Nanobody substitutions at an aromatic site on a cytochrome b5 heme-binding domain

A protein surface that mixes aromatic rings with charged and polar groups poses a problem of balance: a binder must cover the nonpolar area while compensating for any polar group it takes out of water. The site studied here, formed by helices and loops of a cytochrome b5 heme-binding domain-containing protein, is of this kind. All structures and binding effects are computed, with a model scoring each interface, and none is measured.

Target sequence: MAGKFEPKVPVQLDPPKDDPISPEELAKANGENGGKCYVAIKGIVYDVTGNKAYQPGGAYHVFAGKDASRALGKTSTKPEDVSPEWRDLPEKEQSTLNDWITFFSKRYNVVGKVQGATNFE

Starting nanobody sequence: EVQLVESGGGLVQPGRSLTLSCAASGFAFIQRMMTWYRQAPGKQRELVAFIDIFVKGYADSVKGRFTISRDNAKNSIYLQMNSLRPEDTALYYCAAQSAFTVPIEDNVDYWGQGTQVTVSS

Here is the predicted structure of the unmutated complex.
């Protein structure tokens, strides 16, 4: 149990914020032009700025500026799977999604919540 | 604590095939990008293949000839090397890094000791 999902080097994280982030503001944080890069998971917004895997040309850029809940549960990078809806996923895929939330929570600051989201729980 | 143990290297004739294995322990395997690197005598170490959770990829020089795979139940990755050439001669390293990152040497957290592949008549 101890050490599961831990990064090799502990990351100093800020206290989580719960500021509202509009869907438009989320979409603008897509890592283009060296800018901010956010990924939302169950409506919680993680700051992945500086991780080149989410920048243009990176393998996970499809998640940048979007809620990736469904895609993470399904283990998919298909654009049609990058969406907030996760409750209809099989229980095993929902468990997978929750494991990724733990992974992100140990590595990236939480900068807010998507305004108007209904997929938190 | 962390161990990456490569096996399957050896001396083979040009045009033949070889399968490398890497067994991992001491970390949460299912959330790691696993990679193969190689270093020929007198050359810089270079990426051969990577397998992240959602995607995999290859260096141009091996694309179409080599296949990376993973078996999460055995905490192992494999490199199937077909149509081997003398220029594939190198010390092959298994490596591990955080998921959702770019496969570059600076991002590697853990290295194996390497297994020698020699392709010669």
């Amino acid at each position: 149990m101890a050490g599961k999902f831990e990064p090799k080097v502990p990351v100093q994280l800020d206290p989580p914020k719960d500021d509202p982030i509009s869907p438009e503001e989320l979409a603008k944080a897509n890592g283009e032009n060296g800018g901010k890069c956010y990924v939302a998971i169950k409506g919680i917004v993680y700051d992945v700025t500086g991780n080149k895997a989410y920048q243009p040309g990176g393998a996970y850029h499809v998640f940048a500026g979007k809620d990736a809940s469904r895609a993470l549960g399904k283990t998919s990078t298909k654009p049609e799977d990058v969406s907030p809806e996760w409750r209809d996923l099989p229980e095993k895929e929902q468990s997978t999604l929750n494991d990724w939330i733990t992974f992100f929570s140990k590595r990236y600051n939480v900068v807010g919540k998507v305004q108007g989201a209904t997929n938190f729980e | 604590e962390v161990q990456l143990v490569e096996s399957g290297g050896g001396l083979v004739q040009p045009g033949r095939s070889l399968t490398l294995s890497c067994a991992a322990s001491g970390f949460a395997f299912i959330q790691r990008m696993m990679t193969w690197y190689r270093q020929a005598p007198g050359k810089q170490r270079e990426l051969v293949a990577f397998i992240d959770i959602f995607v995999k990829g290859y260096a141009d020089s091996v694309k179409g000839r080599f296949t990376i795979s993973r078996d999460n139940a055995k905490n192992s990755i494999y490199l199937q090397m077909n149509s081997l050439r003398p220029e594939d001669t190198a010390l092959y390293y298994c490596a591990a890094q955080s998921a959702f990152t770019v496969p570059i040497e600076d991002n590697v957290d853990y290295w194996g000791q390497g297994t020698q592949v020699t392709v010669s008549s």

Residues are numbered sequentially along each chain, not by an antibody scheme. In the starting model, the binder's F54 (CDR2) and F100 (CDR3) both lie against target Y60, L72 and W100. CDR1 reaches target F5, W100 and F103, and the end of CDR3 meets target K8. Each mutant is built on and compared with the baseline, the best design so far, which is initially this nanobody.

I53N, in CDR2, increases predicted affinity by a large margin and becomes the baseline. The isoleucine rests on target W100, whereas the asparagine only grazes target T75, and the neighboring binder residue D52 loses its packing against target Y60. These contacts do not explain the gain. One possibility is that a polar, unbranched backbone attachment suits this turn of the loop better than beta-branched isoleucine does.

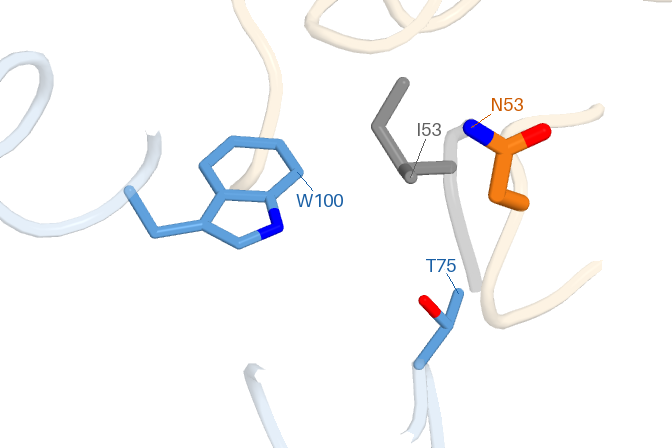
I53N is shown near target T75 and W100, with the old side chain in gray, the new one in orange and target residues in blue. Dashes in these pictures mark polar contacts in a single prediction; a bond that most other predictions lack is treated as absent in the text.

F100Y, in CDR3, is far inferior by the score and is not kept. The phenylalanine sits among target Y54, Y60, L72, W100, F103 and F104, with its backbone hydrogen-bonded to target N51. The tyrosine mutant cannot be placed reliably on the target. Since the only addition is a hydroxyl, this largely nonpolar pocket probably lacks either room or a hydrogen-bond partner for it.

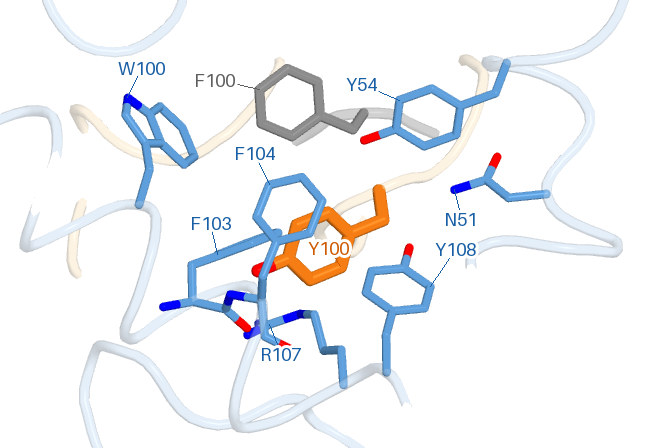
F100Y is laid onto the earlier design's pose, among target N51, Y54, W100, F103, F104, R107 and Y108.

The mutant I30F+D106E is expected to be a stronger binder, and both substitutions join I53N in the baseline. In CDR1, isoleucine 30 scarcely reaches target W100, while phenylalanine lies against both T96 and W100 of the target helix. Position 106, in CDR3, makes no persistent target contact as either acid. Better coverage of the helix by the ring is a plausible cause, although the pair does not isolate either substitution.

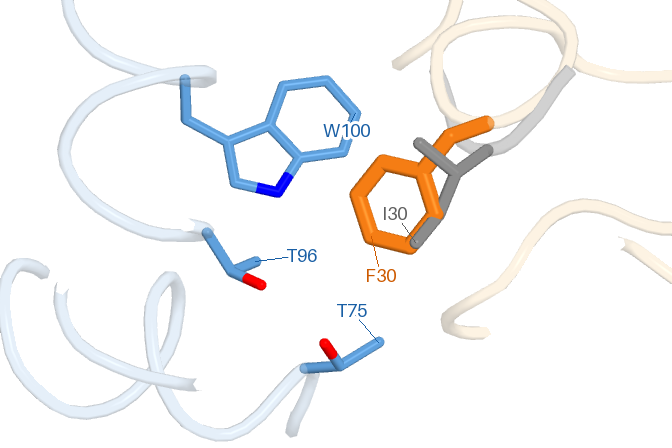
I30F is shown with target T75, T96 and W100.

With D52I+F100L, predicted affinity decreases sharply, and the baseline stands. The binder gives up the CDR2 carboxylate that hydrogen-bonds to target Y60, along with the CDR3 ring in the aromatic pocket, and no dependable bound structure results. Isoleucine cannot form that hydrogen bond, and leucine is shorter than phenylalanine and lacks its flat face, so either substitution or both could be responsible.

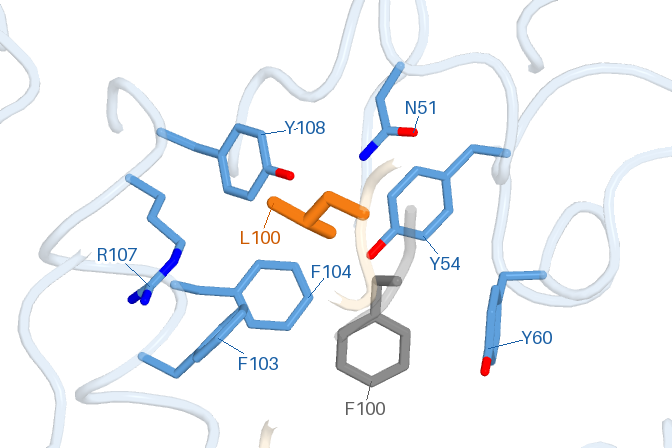
F100L is laid onto the earlier design's pose, with target N51, Y54, Y60, F103, F104, R107 and Y108.

S98P, in CDR3, leaves predicted affinity about the same and is not adopted. Serine and proline alike only brush target F103 and R107. The binder's A99 and F100 both lose their packing on target F103, which suggests that these particular contacts are dispensable or that a stiffer loop offsets their loss.

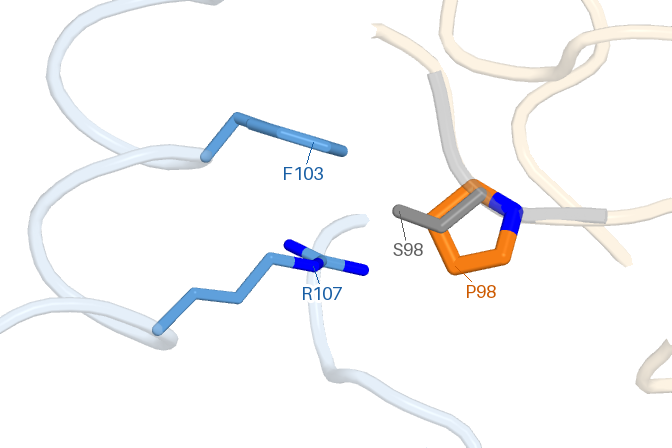
S98P is shown beside target F103 and R107.

Q31F+S98P is level with the baseline by the score, so neither substitution is retained. In CDR1, Q31 contacts target F5, W100 and F103 and hydrogen-bonds to the backbone of target D99. Phenylalanine lies against target F5, D99 and W100 without that bond, perhaps trading a polar interaction for nonpolar contact of similar value. The proline remains peripheral, while binder F100 exchanges contact with target F103 for target F63.

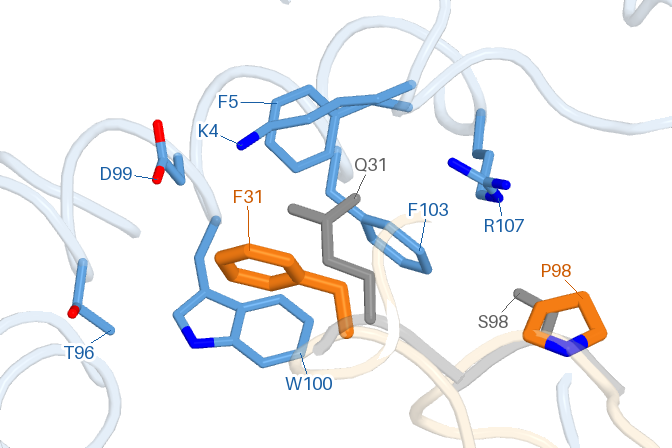
Q31F+S98P is shown with target K4, F5, T96, D99, W100, F103 and R107.

For A28W, in CDR1, predicted affinity is essentially unchanged, and alanine stays. The alanine touches target K4, and the much larger indole extends to target F5 and D99 as well. However, binder Q31 loses its packing on that same F5 and its hydrogen bond to the target D99 backbone. The two binder positions appear to compete for one patch, leaving no net benefit.

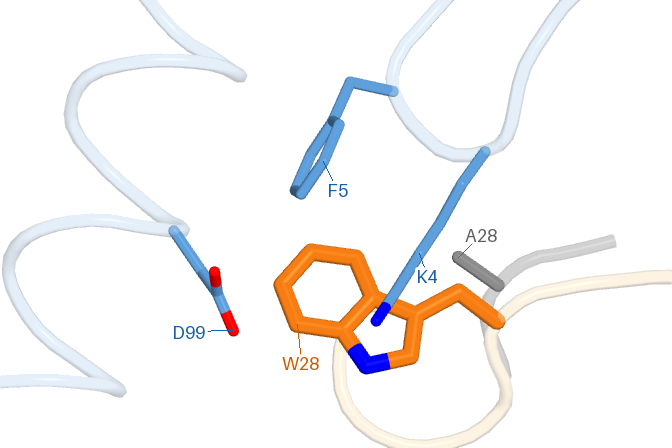
A28W is shown with target K4, F5 and D99.

Q31F+D52V is expected to be a much weaker binder and is discarded. The substitutions remove the side chains that hydrogen-bond to the target D99 backbone and to target Y60, and the model finds no convincing way to dock the mutant. Because Q31F is tolerated alongside S98P, D52V is the likelier cause. Together with D52I+F100L, this points to a need for the aspartate's bond to target Y60, though neither mutant changes position 52 alone.

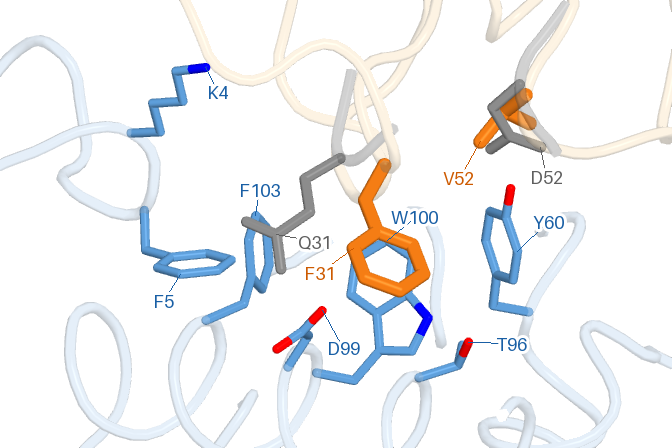
Q31F+D52V is laid onto the earlier design's pose, with target K4, F5, Y60, T96, D99, W100 and F103.

F54S+V102Q causes a large decrease in predicted affinity and is not carried forward. In CDR2, F54 spans target Y60, L72, T75, S76, T77 and W100, whereas serine retains only T77 and hydrogen-bonds to its backbone. In CDR3, valine 102 covers target K52 and A53, while glutamine meets target N51 instead. The whole binder shifts, gaining a hydrogen bond from its Q31 to target D99 but losing CDR1 packing at positions 28, 30 and 31. The new polar bonds seem a poor replacement for a buried ring, although the share due to V102Q is unknown.

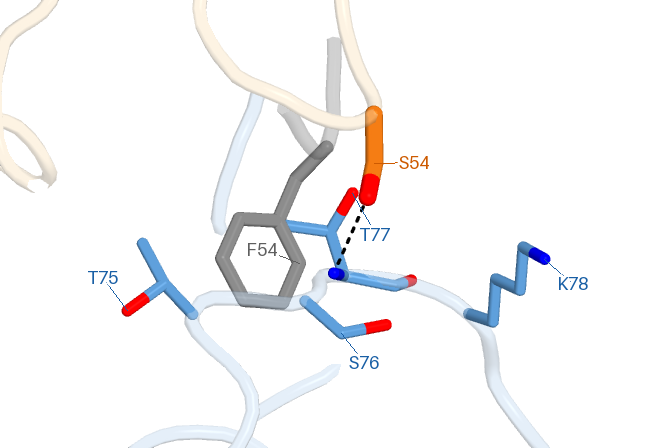
F54S is shown with target T75, S76, T77 and K78, with the old binder laid onto the new pose.

The F100M mutant is comparable to the baseline by the score, and phenylalanine is retained. Methionine preserves the backbone hydrogen bond to target N51 and the packing on target Y54, Y60, W100 and F104, but no longer reaches L72 or F103. Elsewhere, binder V55 gains target Y60 and binder A99 loses target F103. A long, flexible, nonpolar side chain apparently fills enough of the pocket that an aromatic ring is not essential.

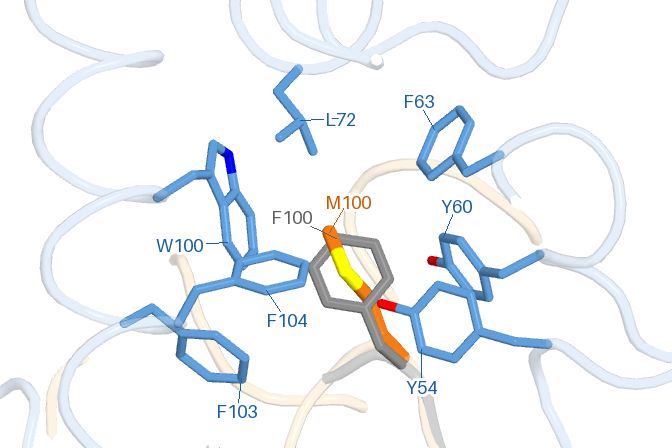
F100M is shown among target Y54, Y60, F63, L72, W100, F103 and F104.

A99F, in CDR3, is markedly inferior by the score and is dropped. The ring contacts target W100 and F103, just as the alanine's methyl group does, while binder Y110 loses its contact with target K8. The added bulk thus finds no new partner, and it may push CDR3 out of its preferred position.

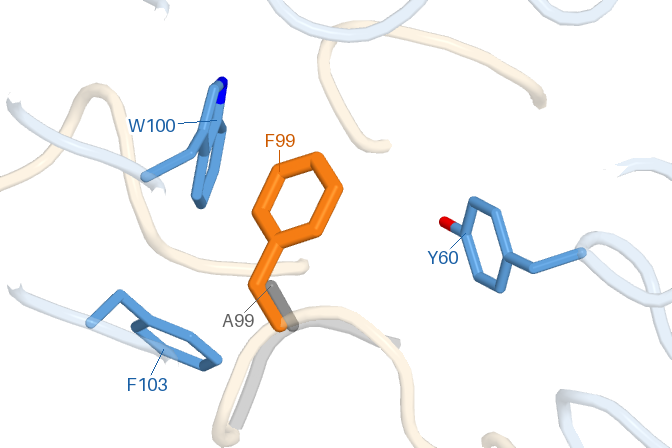
A99F is shown with target Y60, W100 and F103.

A28N is expected to bind about as well as the baseline, which remains in place. Like alanine, asparagine rests against target K4, and its amide adds no hydrogen bond to the target. With small, polar and large aromatic residues all faring alike, this CDR1 position appears to be a tolerant edge of the interface.

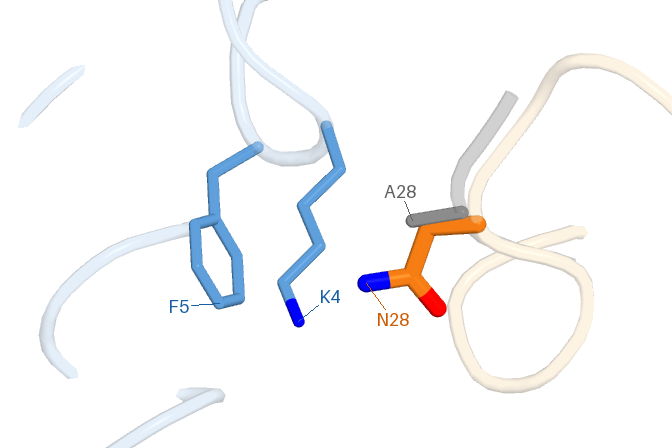
A28N is shown beside target K4 and F5.

Q31W produces no appreciable change in predicted affinity and is not kept. The indole spreads over target K4, F5, T96, D99 and W100, but lacks glutamine's hydrogen bond to the D99 backbone and its contact with target F103. Binder F30 also loses target T96 and W100, while binder V55 gains target Y60. As with A28W, the large ring seems mostly to take over surface that a neighbor already covers.

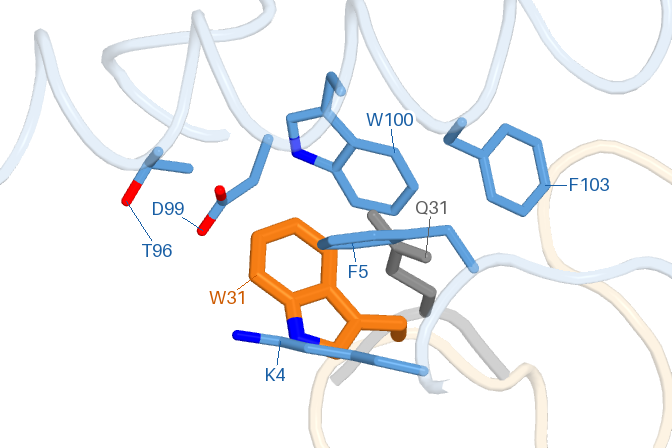
Q31W is shown with target K4, F5, T96, D99, W100 and F103.

Predicted affinity decreases greatly with F30H, so phenylalanine stays in CDR1. In place of firm contact with target T96 and W100, histidine makes only glancing contacts with target K4, F5, D99 and W100. The effect reaches the other loops, where binder V55 loses target A59 and binder F100 loses target F103. Since Q31W removes the packing of F30 without a net penalty, the cost here may come from placing a more polar ring at this position and unsettling the wider fit.

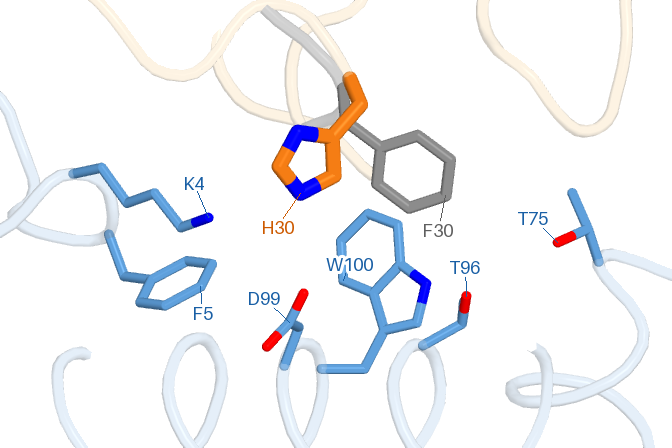
F30H is shown with target K4, F5, T75, T96, D99 and W100.

Q31Y is superior by the score and enters the baseline. Tyrosine lies against target F5, T96, D99 and W100, and it hydrogen-bonds to D99 in place of glutamine's bond to that residue's backbone. As in Q31W, binder F30 loses target T96 and W100, and binder V55 gains target Y60. The advantage probably comes from combining an aromatic face for the nonpolar patch with a hydroxyl donor for the carboxylate beside it.

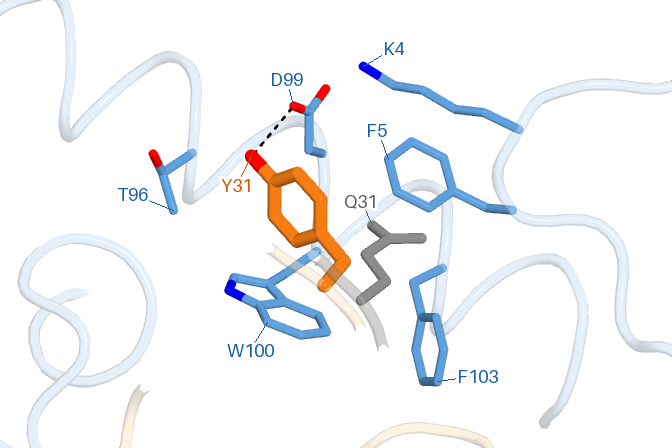
Q31Y is shown with target K4, F5, T96, D99, W100 and F103.

On this baseline, F100V is expected to be a far weaker binder and is rejected. Valine keeps the backbone hydrogen bond to target N51 and contacts target Y54, Y60 and W100, but falls short of L72 and F104. Binder A99 loses target F103, and a new hydrogen bond from binder T101 to target N51 does not compensate. The tolerated methionine also misses target L72 but does reach F104, suggesting that valine is too short to fill the pocket.

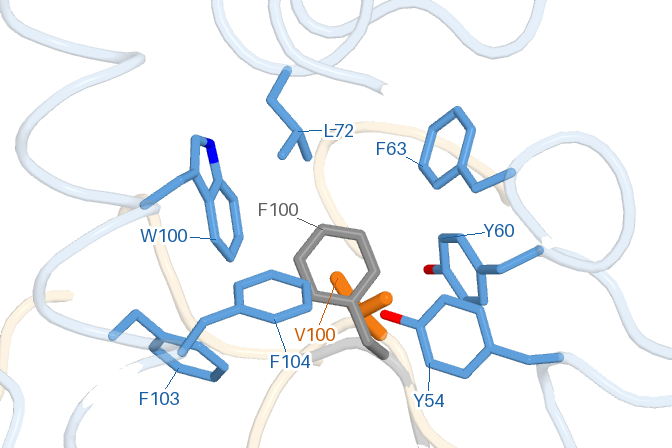
F100V is shown among target Y54, Y60, F63, L72, W100, F103 and F104.

Y31F decreases predicted affinity, and the baseline keeps its tyrosine. Phenylalanine still contacts target F5, D99 and W100, but it loses the hydrogen bond to D99 and cedes target T96 to binder F30. Because only the hydroxyl is removed, this mutant supports the inference that the hydrogen bond gives tyrosine its advantage.

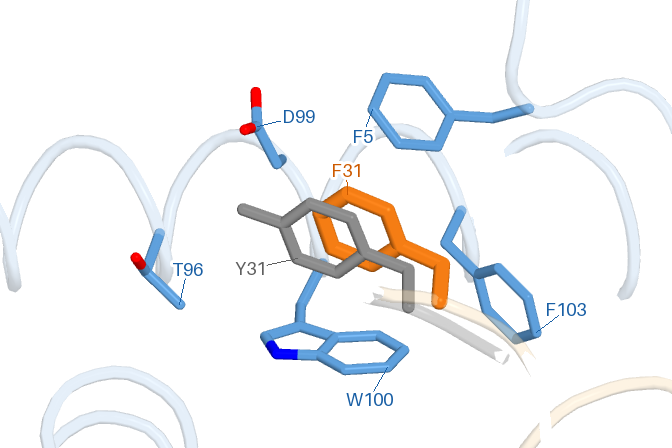
Y31F is shown with target F5, T96, D99, W100 and F103.

The best design of the series is I30F+Q31Y+I53N+D106E. It is far superior to the starting nanobody by the score, and its interface is predicted with confidence.

Final nanobody sequence: EVQLVESGGGLVQPGRSLTLSCAASGFAFFYRMMTWYRQAPGKQRELVAFIDNFVKGYADSVKGRFTISRDNAKNSIYLQMNSLRPEDTALYYCAAQSAFTVPIEENVDYWGQGTQVTVSS

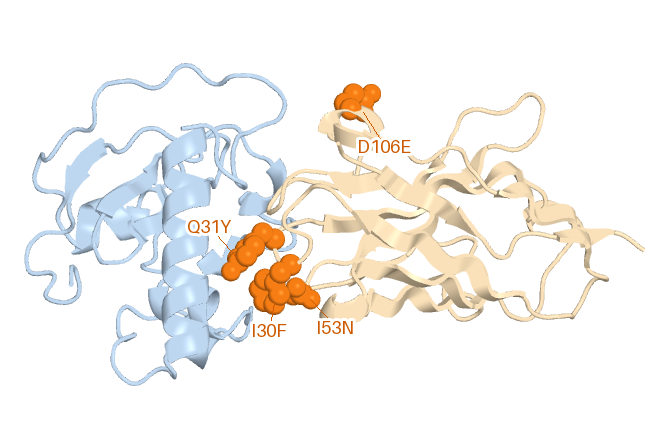
The whole final complex is shown with the target in pale blue, the binder in pale orange and the side chains that differ from the start as orange spheres.

Against this target, the predictions favor a nonpolar core with a few well-placed hydrogen bonds. Binder position 100 needs a long, nonpolar side chain, phenylalanine or methionine, for the pocket lined by target Y54, Y60, W100 and F104. Binder F54 covers the adjoining surface from target Y60 to T77, binder V102 covers target K52 and A53, and binder D52 hydrogen-bonds to target Y60. These three appear worth keeping, although the evidence comes only from double mutants. In CDR1, the preferred residues are tyrosine at 31, which both packs and bonds to target D99, and phenylalanine at 30. In CDR2, asparagine is strongly favored over isoleucine at 53, for reasons the contacts leave open.

The predictions disfavor tyrosine or valine at binder position 100, a bulky ring at 99, histidine at 30 and, probably, nonpolar replacements at 52. The substitutions tried at 28 and 98 make little difference, and larger side chains bring no predicted benefit where they mainly displace a neighbor's contacts.